Engineer: The site on this Streptomyces acyl carrier protein mixes acidic side chains with exposed hydrophobic ones and a few arginines. How does an antibody Fv cover the greasy parts without stranding the charges beside them?

The target sequence is: MDRAEIEERVINLLAEAVVVPREDVEDLRTDLREDLGVDSMDYVELITVLERDLGQQVEREELAYVRTVGDVVDLVQRLVSRRDAAAGAAAGTNAAADAPATAAG

The starting Fv is: VH: EVKLHQSGAELVNPGASVKISCKAPGYSFNTDIFEWVKQRPGHGLEWIGEIILRWEFPNYNEKFKDKATFTADTSSNTAYMQLSSLTSDDSAVYYCAKISSGYWGQGTTVTVSS VL: DIELTQSPSSMYASLGERVTITCKASQDIYNKLNWFQQKPGKSPKTLIYHASNLADGVPSRFSGSGSGQDYSLIISSLEFEDMGIYYCLQKSFFSSTFGGGTKLELK

Modelled complex:
Amino acid sequence: MDRAEIEERVINLLAEAVVVPREDVEDLRTDLREDLGVDSMDYVELITVLERDLGQQVEREELAYVRTVGDVVDLVQRLVSRRDAAAGAAAGTNAAADAPATAAG
Amino acid sequence: EVKLHQSGAELVNPGASVKISCKAPGYSFNTDIFEWVKQRPGHGLEWIGEIILRWEFPNYNEKFKDKATFTADTSSNTAYMQLSSLTSDDSAVYYCAKISSGYWGQGTTVTVSS
Amino acid sequence: DIELTQSPSSMYASLGERVTITCKASQDIYNKLNWFQQKPGKSPKTLIYHASNLADGVPSRFSGSGSGQDYSLIISSLEFEDMGIYYCLQKSFFSSTFGGGTKLELK
């Protein structure tokens, strides 16, 4: 999933979650609190949905840097990268386990 | 009816610290947000801040950032507030609340001796 | 910081009277406004959440309205047990502010 695809999915997710037109969240500089009225409960719910959908946990230290739509995109990009790295490690491990003994290299 | 249980009243000396606990009876919620509120005698309510229990992630009202410190124990669903460098202005009833759930603690009276 | 201006600061009203308490925010708060009742010596009690939703166990004579910067708590027919102090609270991203309170006394 590339950056542009992540941006589109985040914009759609936020527009649905905050119940606003998509154009209100298309600018990545849009502030979650001051421009969209997101509160701490909305924020926790958003993070929980992202964690569930991506199968990755958000660390406490990452929460402090999420203020704008662009920050949410950056967070999702990190979560997708963790998911993809975990999937690649599992696939590599399975491929090595399935490889015949004569497949030296 | 009281839904949150706070620790008991405190009588403390100026310059000391006090730590107030707040526990939700029954069970643990990873997404719980605990909020802290101050009420001095004859005054209105002041929001001190909140902590997201799961991450032990505090947000403070700027007025209280050098006065209050929030911590939590997620295994016991308990939030804590420490008040430091106490003065007579800190004498108040302190409430914890889970405002999204409509739950309030019974309040903890802190009295700073003169 | 978002300021809440609550009006009036105090009032007298008669049993059965319609009572309106207002809360004005310094900026749009997106209906993130709660109303509370506090009786002497008691913890606050949630009446209204998200501007207009009645909390469980709260009598139907209580209602909330408003949007943007302007919000109201309405008691359609005042009862004796409604005496006390009423507060509004705005919720925003990692910050909240109480209004100054309205003391409601029986005339």

Analyst: We can compare each design with the best design so far. Every structure here, and every gain, loss or lack of change, is a computed estimate rather than a measurement. Numbering is sequential along each chain, with no antibody scheme. Binder residues are marked heavy or light, and the rest are the target's.

Engineer: If we put leucine in place of heavy Arg54, do we lose affinity?

Analyst: Yes, predicted affinity falls sharply. This CDR-H2 arginine forms a salt bridge with target Glu51, which leucine cannot make. That may explain the loss, though the variant has no reliable placement.

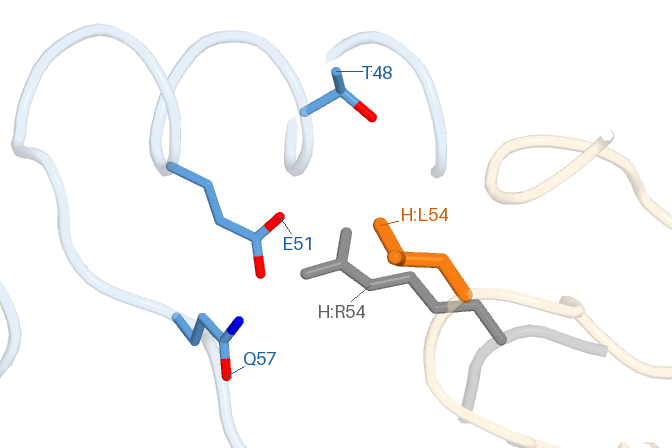
Leucine (orange) in place of heavy Arg54 (gray), with target Thr48, Glu51 and Gln57 (blue). Dashes in these pictures mark polar contacts in a single prediction; the discussion ignores those that don't recur across predictions.

Engineer: Should the design with threonine in place of light Phe94 bind worse than the start?

Analyst: No, it is predicted to bind far better, and becomes the best design so far. In CDR-L3, phenylalanine rests against target Tyr43, whereas threonine touches Arg33 and hydrogen-bonds to it. That polar contact seems to suit this version of the loop.

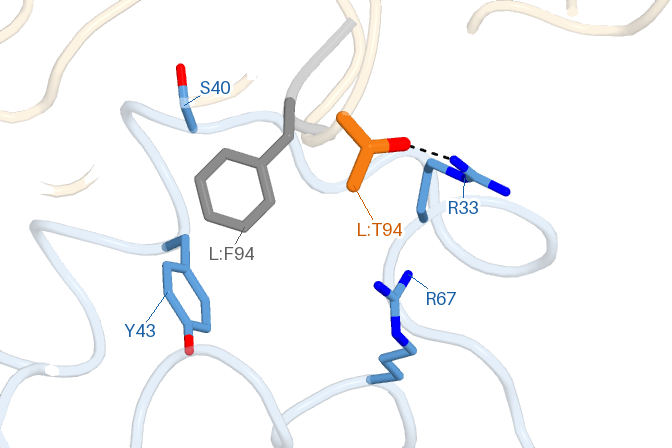
Threonine in place of light Phe94, with target Arg33 and Tyr43.

Engineer: Is arginine in place of light Lys32 expected to increase affinity?

Analyst: No, a decrease is expected. The CDR-L1 lysine pairs with target Asp39 and Asp42 and hydrogen-bonds to the Gly37 backbone. Arginine keeps the Asp42 bridge but merely touches Asp39, although heavy Ser100 gains contact with Met41. Shape apparently matters alongside charge.

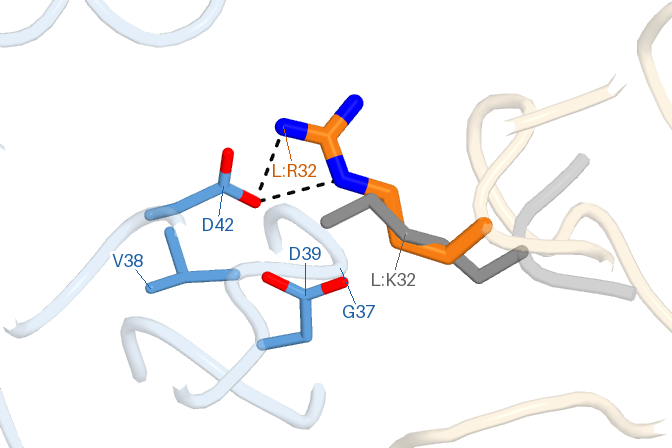
Arginine in place of light Lys32, with target Gly37, Asp39 and Asp42.

Engineer: Do we lose affinity with valine in place of heavy Ile52, histidine in place of light Ser92 and isoleucine in place of light Thr94?

Analyst: Yes, a large loss is predicted. Beforehand, heavy Ile52 covers target Val44, light Ser92 only grazes the target, and light Thr94 bonds to Arg33. No dependable complex emerges afterwards, and no single substitution can be blamed.

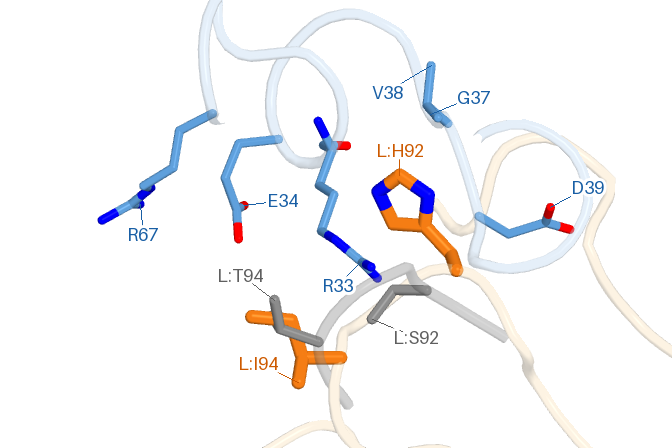
Histidine in place of light Ser92 and isoleucine in place of light Thr94, with target Arg33 and Asp39.

Engineer: Should binding be worse with glycine in place of heavy Asn30, tyrosine in place of heavy Arg54 and proline in place of light Phe93?

Analyst: Yes, far worse, by prediction. Heavy position 30 has no lasting contact either way. The tyrosine gives up the bridge to target Glu51, and the proline loses phenylalanine's contacts with Asp39, Ser40 and Tyr43. The binder shifts, and new contacts, including a bridge from heavy Glu56 to Arg60, apparently fail to compensate.

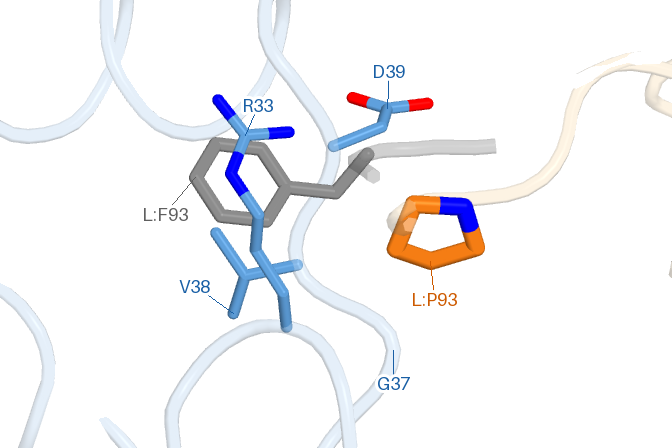
Proline in place of light Phe93, with target Arg33, Gly37 and Val38, the old binder overlaid on the new pose.

Engineer: Is a gain expected from arginine in place of heavy Trp55, threonine in place of heavy Ser100 and tyrosine in place of light Phe93?

Analyst: No, a steep decrease is expected, with no trustworthy arrangement. Heavy Trp55 lies against target Ile47, Arg60 and Leu63, light Phe93 against Tyr43, and heavy Ser100 skims Met41. An arginine beside Arg60 could be unwelcome, but its effect is not isolated.

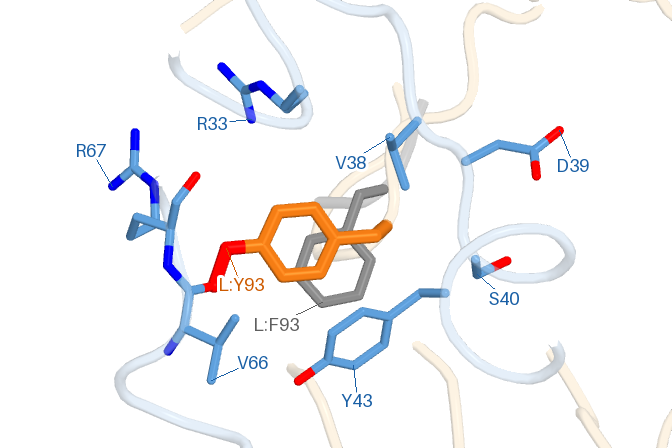
Tyrosine in place of light Phe93, with target Arg33, Val38 and Tyr43.

Engineer: With tyrosine in place of heavy Arg54, glutamate in place of heavy Ser100 and proline in place of light Tyr30, does affinity fall?

Analyst: Yes, computed affinity falls a long way. The binder shifts, and the new tyrosine meets target Asp31, Arg33 and Arg67 instead of Glu51. The glutamate sits near the like-charged Glu61, and proline loses the old contacts along Glu34 to Gly37. Any of these could contribute.

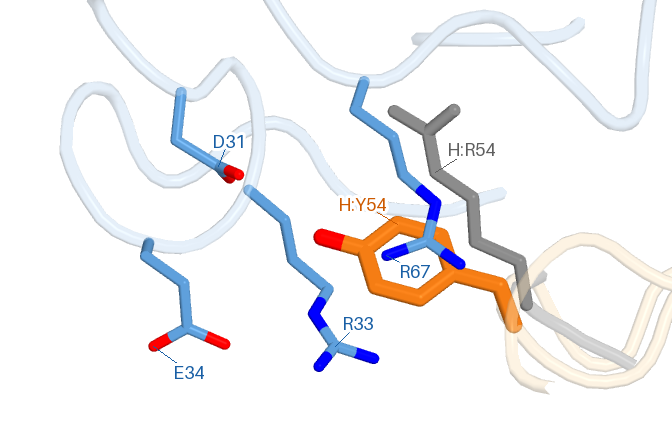
Tyrosine in place of heavy Arg54, with target Asp31, Arg33 and Arg67, the old binder overlaid on the new pose.

Engineer: Should proline in place of light Phe93, alone, weaken binding?

Analyst: Yes, predicted binding is much weaker. Phenylalanine contacts target Arg33, Asp39, Ser40 and Tyr43, and its backbone bonds to that of Val38. Proline retains only Arg33, and heavy Glu56 loses its bond to Arg60. Proline's constrained backbone, lacking an amide hydrogen, probably fits this loop poorly.

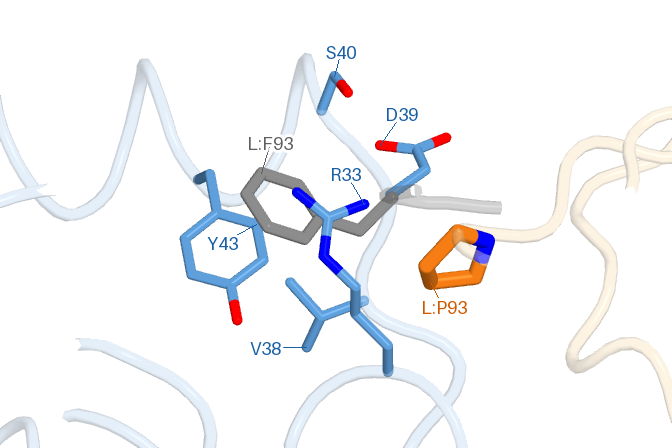
Proline in place of light Phe93, with target Arg33, Val38 and Tyr43.

Engineer: Is asparagine in place of light Lys32 expected to raise affinity?

Analyst: No, a large drop is expected, and the binder's position becomes uncertain. A short, neutral amide presumably cannot replace lysine's salt bridges to target Asp39 and Asp42.

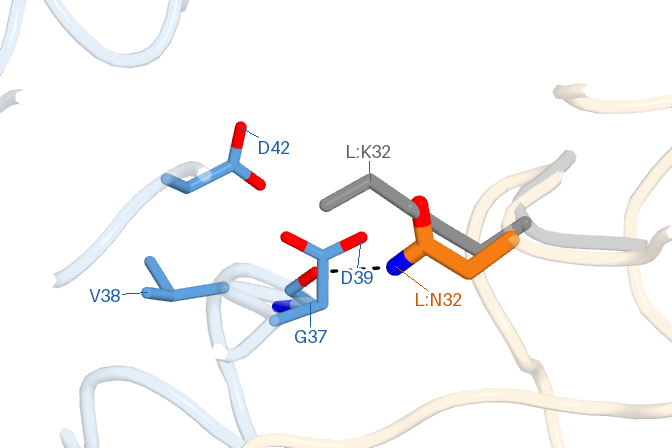
Asparagine in place of light Lys32, with target Asp39 and Asp42.

Engineer: If we put serine in place of heavy Ile33, do we lose affinity?

Analyst: Yes, modelled affinity drops greatly. This CDR-H1 isoleucine covers target Ser40, Met41 and Val44. Serine is probably too small and polar for that patch, though there is no clear structure to inspect.

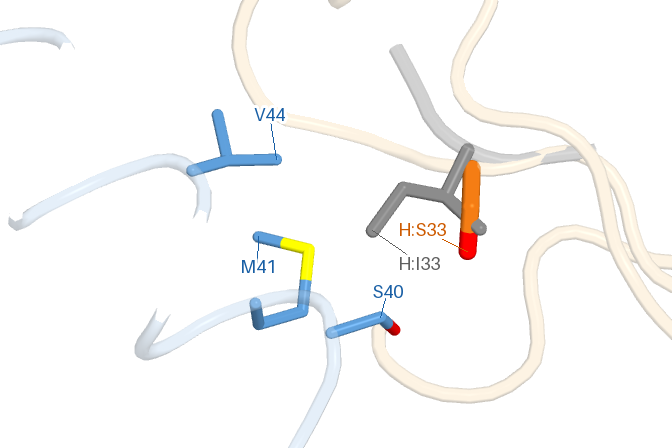
Serine in place of heavy Ile33, with target Ser40, Met41 and Val44.

Engineer: Should a design bind worse with aspartate in place of heavy Glu50, phenylalanine in place of light Tyr30 and isoleucine in place of light Thr94?

Analyst: Yes, it is predicted to be far worse. The original residues hydrogen-bond to target Ser40, the Glu34 and Asp35 backbone, and Arg33, respectively. Without a credible new complex, the contacts cannot say which change matters.

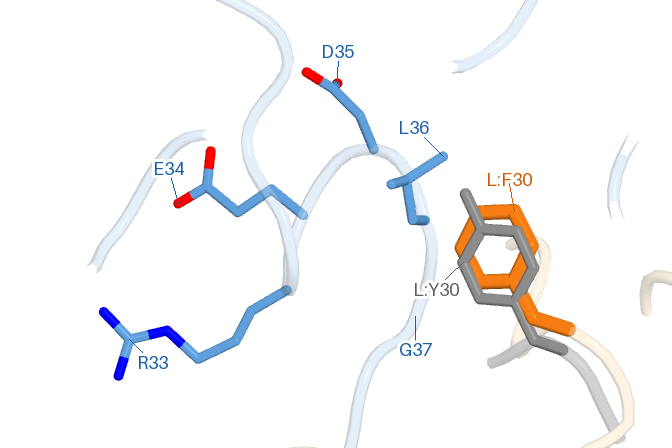
Phenylalanine in place of light Tyr30, with target Glu34, Asp35 and Leu36.

Engineer: Do you expect an increase from valine in place of heavy Glu50, proline in place of heavy Glu56 and glycine in place of heavy Ser100?

Analyst: No, a large decrease is expected. Valine and proline lose the bonds to target Ser40 and Arg60. The binder sits differently, with the glycine backbone bonding to Glu16, outside the original site.

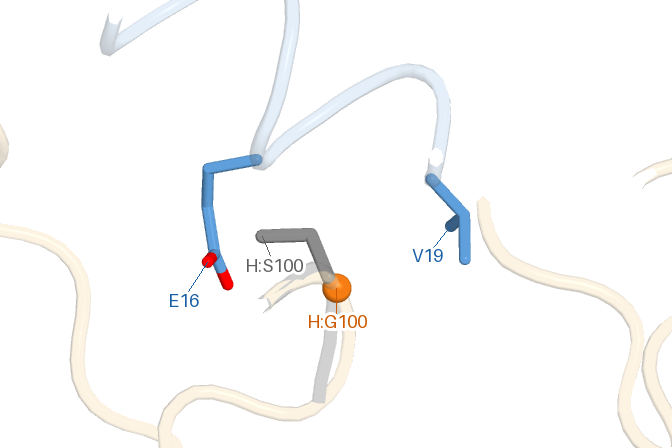
Glycine in place of heavy Ser100, with target Glu16 and Val19, the old binder overlaid on the new pose.

Engineer: Does arginine in place of heavy Phe57 cost us affinity?

Analyst: Yes, the predicted cost is large. Phenylalanine presses against target Leu63, which arginine hardly reaches. The bonds from heavy Glu56 to Arg60 and light Lys32 to Gly37 also disappear. This hydrophobic spot seems ill suited to a charge.

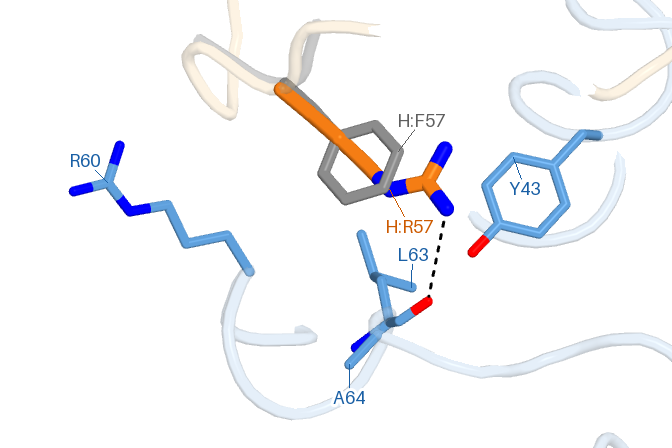
Arginine in place of heavy Phe57, with target Arg60, Leu63 and Ala64.

Engineer: Should binding suffer with aspartate in place of heavy Ile52, glutamine in place of heavy Ser100 and isoleucine in place of light Lys32?

Analyst: Yes, it is predicted to suffer badly, leaving the placement unresolved. Putting a charge by target Val44 and removing the partner of Asp39 and Asp42 are both plausible causes. The glutamine's share is unknown.

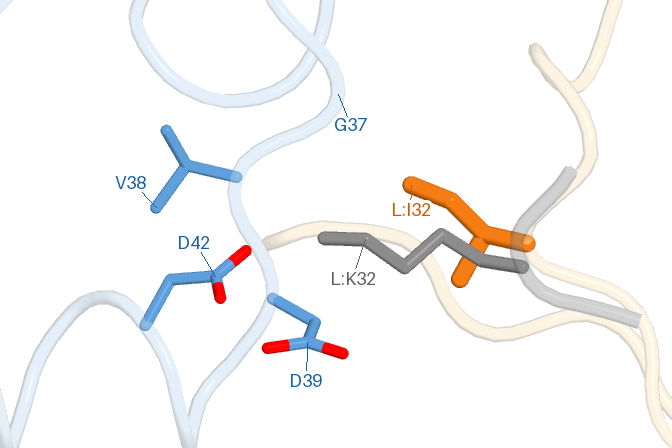
Isoleucine in place of light Lys32, with target Asp39 and Asp42, the variant overlaid on the earlier pose.

Engineer: Is affinity expected to rise with tyrosine in place of heavy Phe57, glutamate in place of light Lys91 and leucine in place of light Thr94?

Analyst: No, a decrease is expected. Tyrosine keeps the contact with target Leu63, but glutamate brings negative charge near Asp39, and leucine loses the Arg33 hydrogen bond. The best design so far still carries only the threonine substitution.

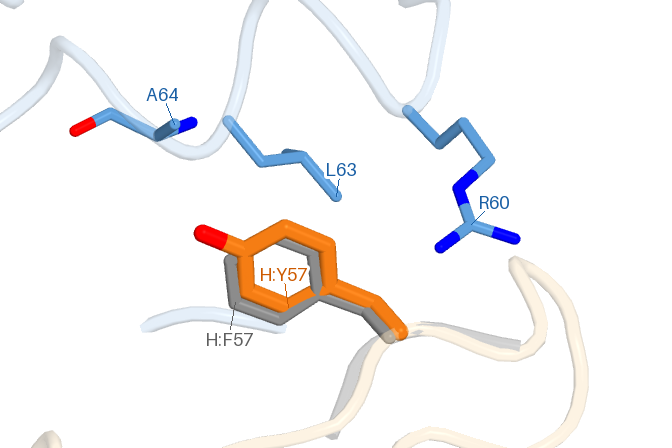
Tyrosine in place of heavy Phe57, with target Arg60, Leu63 and Ala64.

Engineer: Do we lose affinity with phenylalanine in place of light Tyr30, tyrosine in place of light Lys91 and leucine in place of light Phe93?

Analyst: No, a gain is predicted, and all three carry forward. Phenylalanine lies along target Glu34 to Gly37 without the old hydrogen bonds, leucine touches only Arg33, and light Lys32 loses its Gly37 bond. The new tyrosine rests on Asp39, which light Lys91 scarcely reaches. That may help, but the contacts do not fully explain the gain.

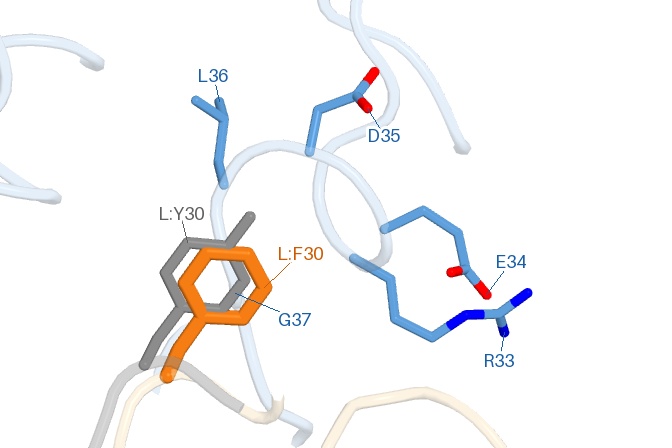
Phenylalanine in place of light Tyr30, with target Glu34, Asp35, Leu36 and Gly37.

Engineer: Should phenylalanine in place of light Thr94 bind worse than the best design so far?

Analyst: No, it is predicted to bind better, and is kept. It trades threonine's bond to target Arg33 for contact with Tyr43 and Arg67 and a backbone bond to Ser40. Light Leu93 gains Tyr43 and the Val38 backbone bond, and light Lys32 regains Gly37. The earlier preference reverses, perhaps because the smaller leucine next door leaves room for the ring.

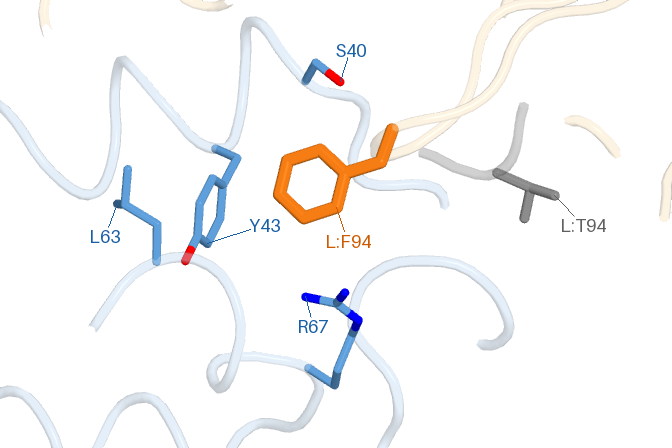
Phenylalanine in place of light Thr94, with target Ser40, Tyr43 and Arg67, the old binder overlaid on the new pose.

Engineer: Which design is best overall?

Analyst: That one, predicted to bind far better than the start. It differs only by light Phe30, Tyr91 and Leu93.

Its sequence is: VH: EVKLHQSGAELVNPGASVKISCKAPGYSFNTDIFEWVKQRPGHGLEWIGEIILRWEFPNYNEKFKDKATFTADTSSNTAYMQLSSLTSDDSAVYYCAKISSGYWGQGTTVTVSS VL: DIELTQSPSSMYASLGERVTITCKASQDIFNKLNWFQQKPGKSPKTLIYHASNLADGVPSRFSGSGSGQDYSLIISSLEFEDMGIYYCLQYSLFSSTFGGGTKLELK

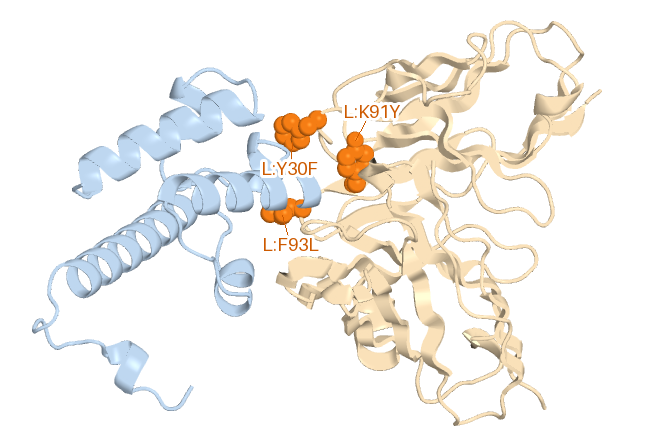
The whole final complex, with the target pale blue, the binder pale orange and side chains that differ from the start as orange spheres.

Engineer: So what does this target want from a binder?

Analyst: The predictions favor positive charges facing its acids: light Lys32, in preference to arginine, at Asp39 and Asp42, and heavy Arg54 at Glu51. They favor hydrophobic cover from heavy Ile33 at Met41 and heavy Phe57 at Leu63. Heavy Ile52 and Trp55 add to that cover and heavy Glu50 bonds to Ser40, though these three are changed only in combinations.

On the light chain, they favor Phe30, Tyr91 and Leu93 as a set, with Phe94 preferred in that setting and threonine in the original one. They disfavor proline at light 93, neutral replacements for the key salt bridges, and small polar or charged side chains on the hydrophobic patch.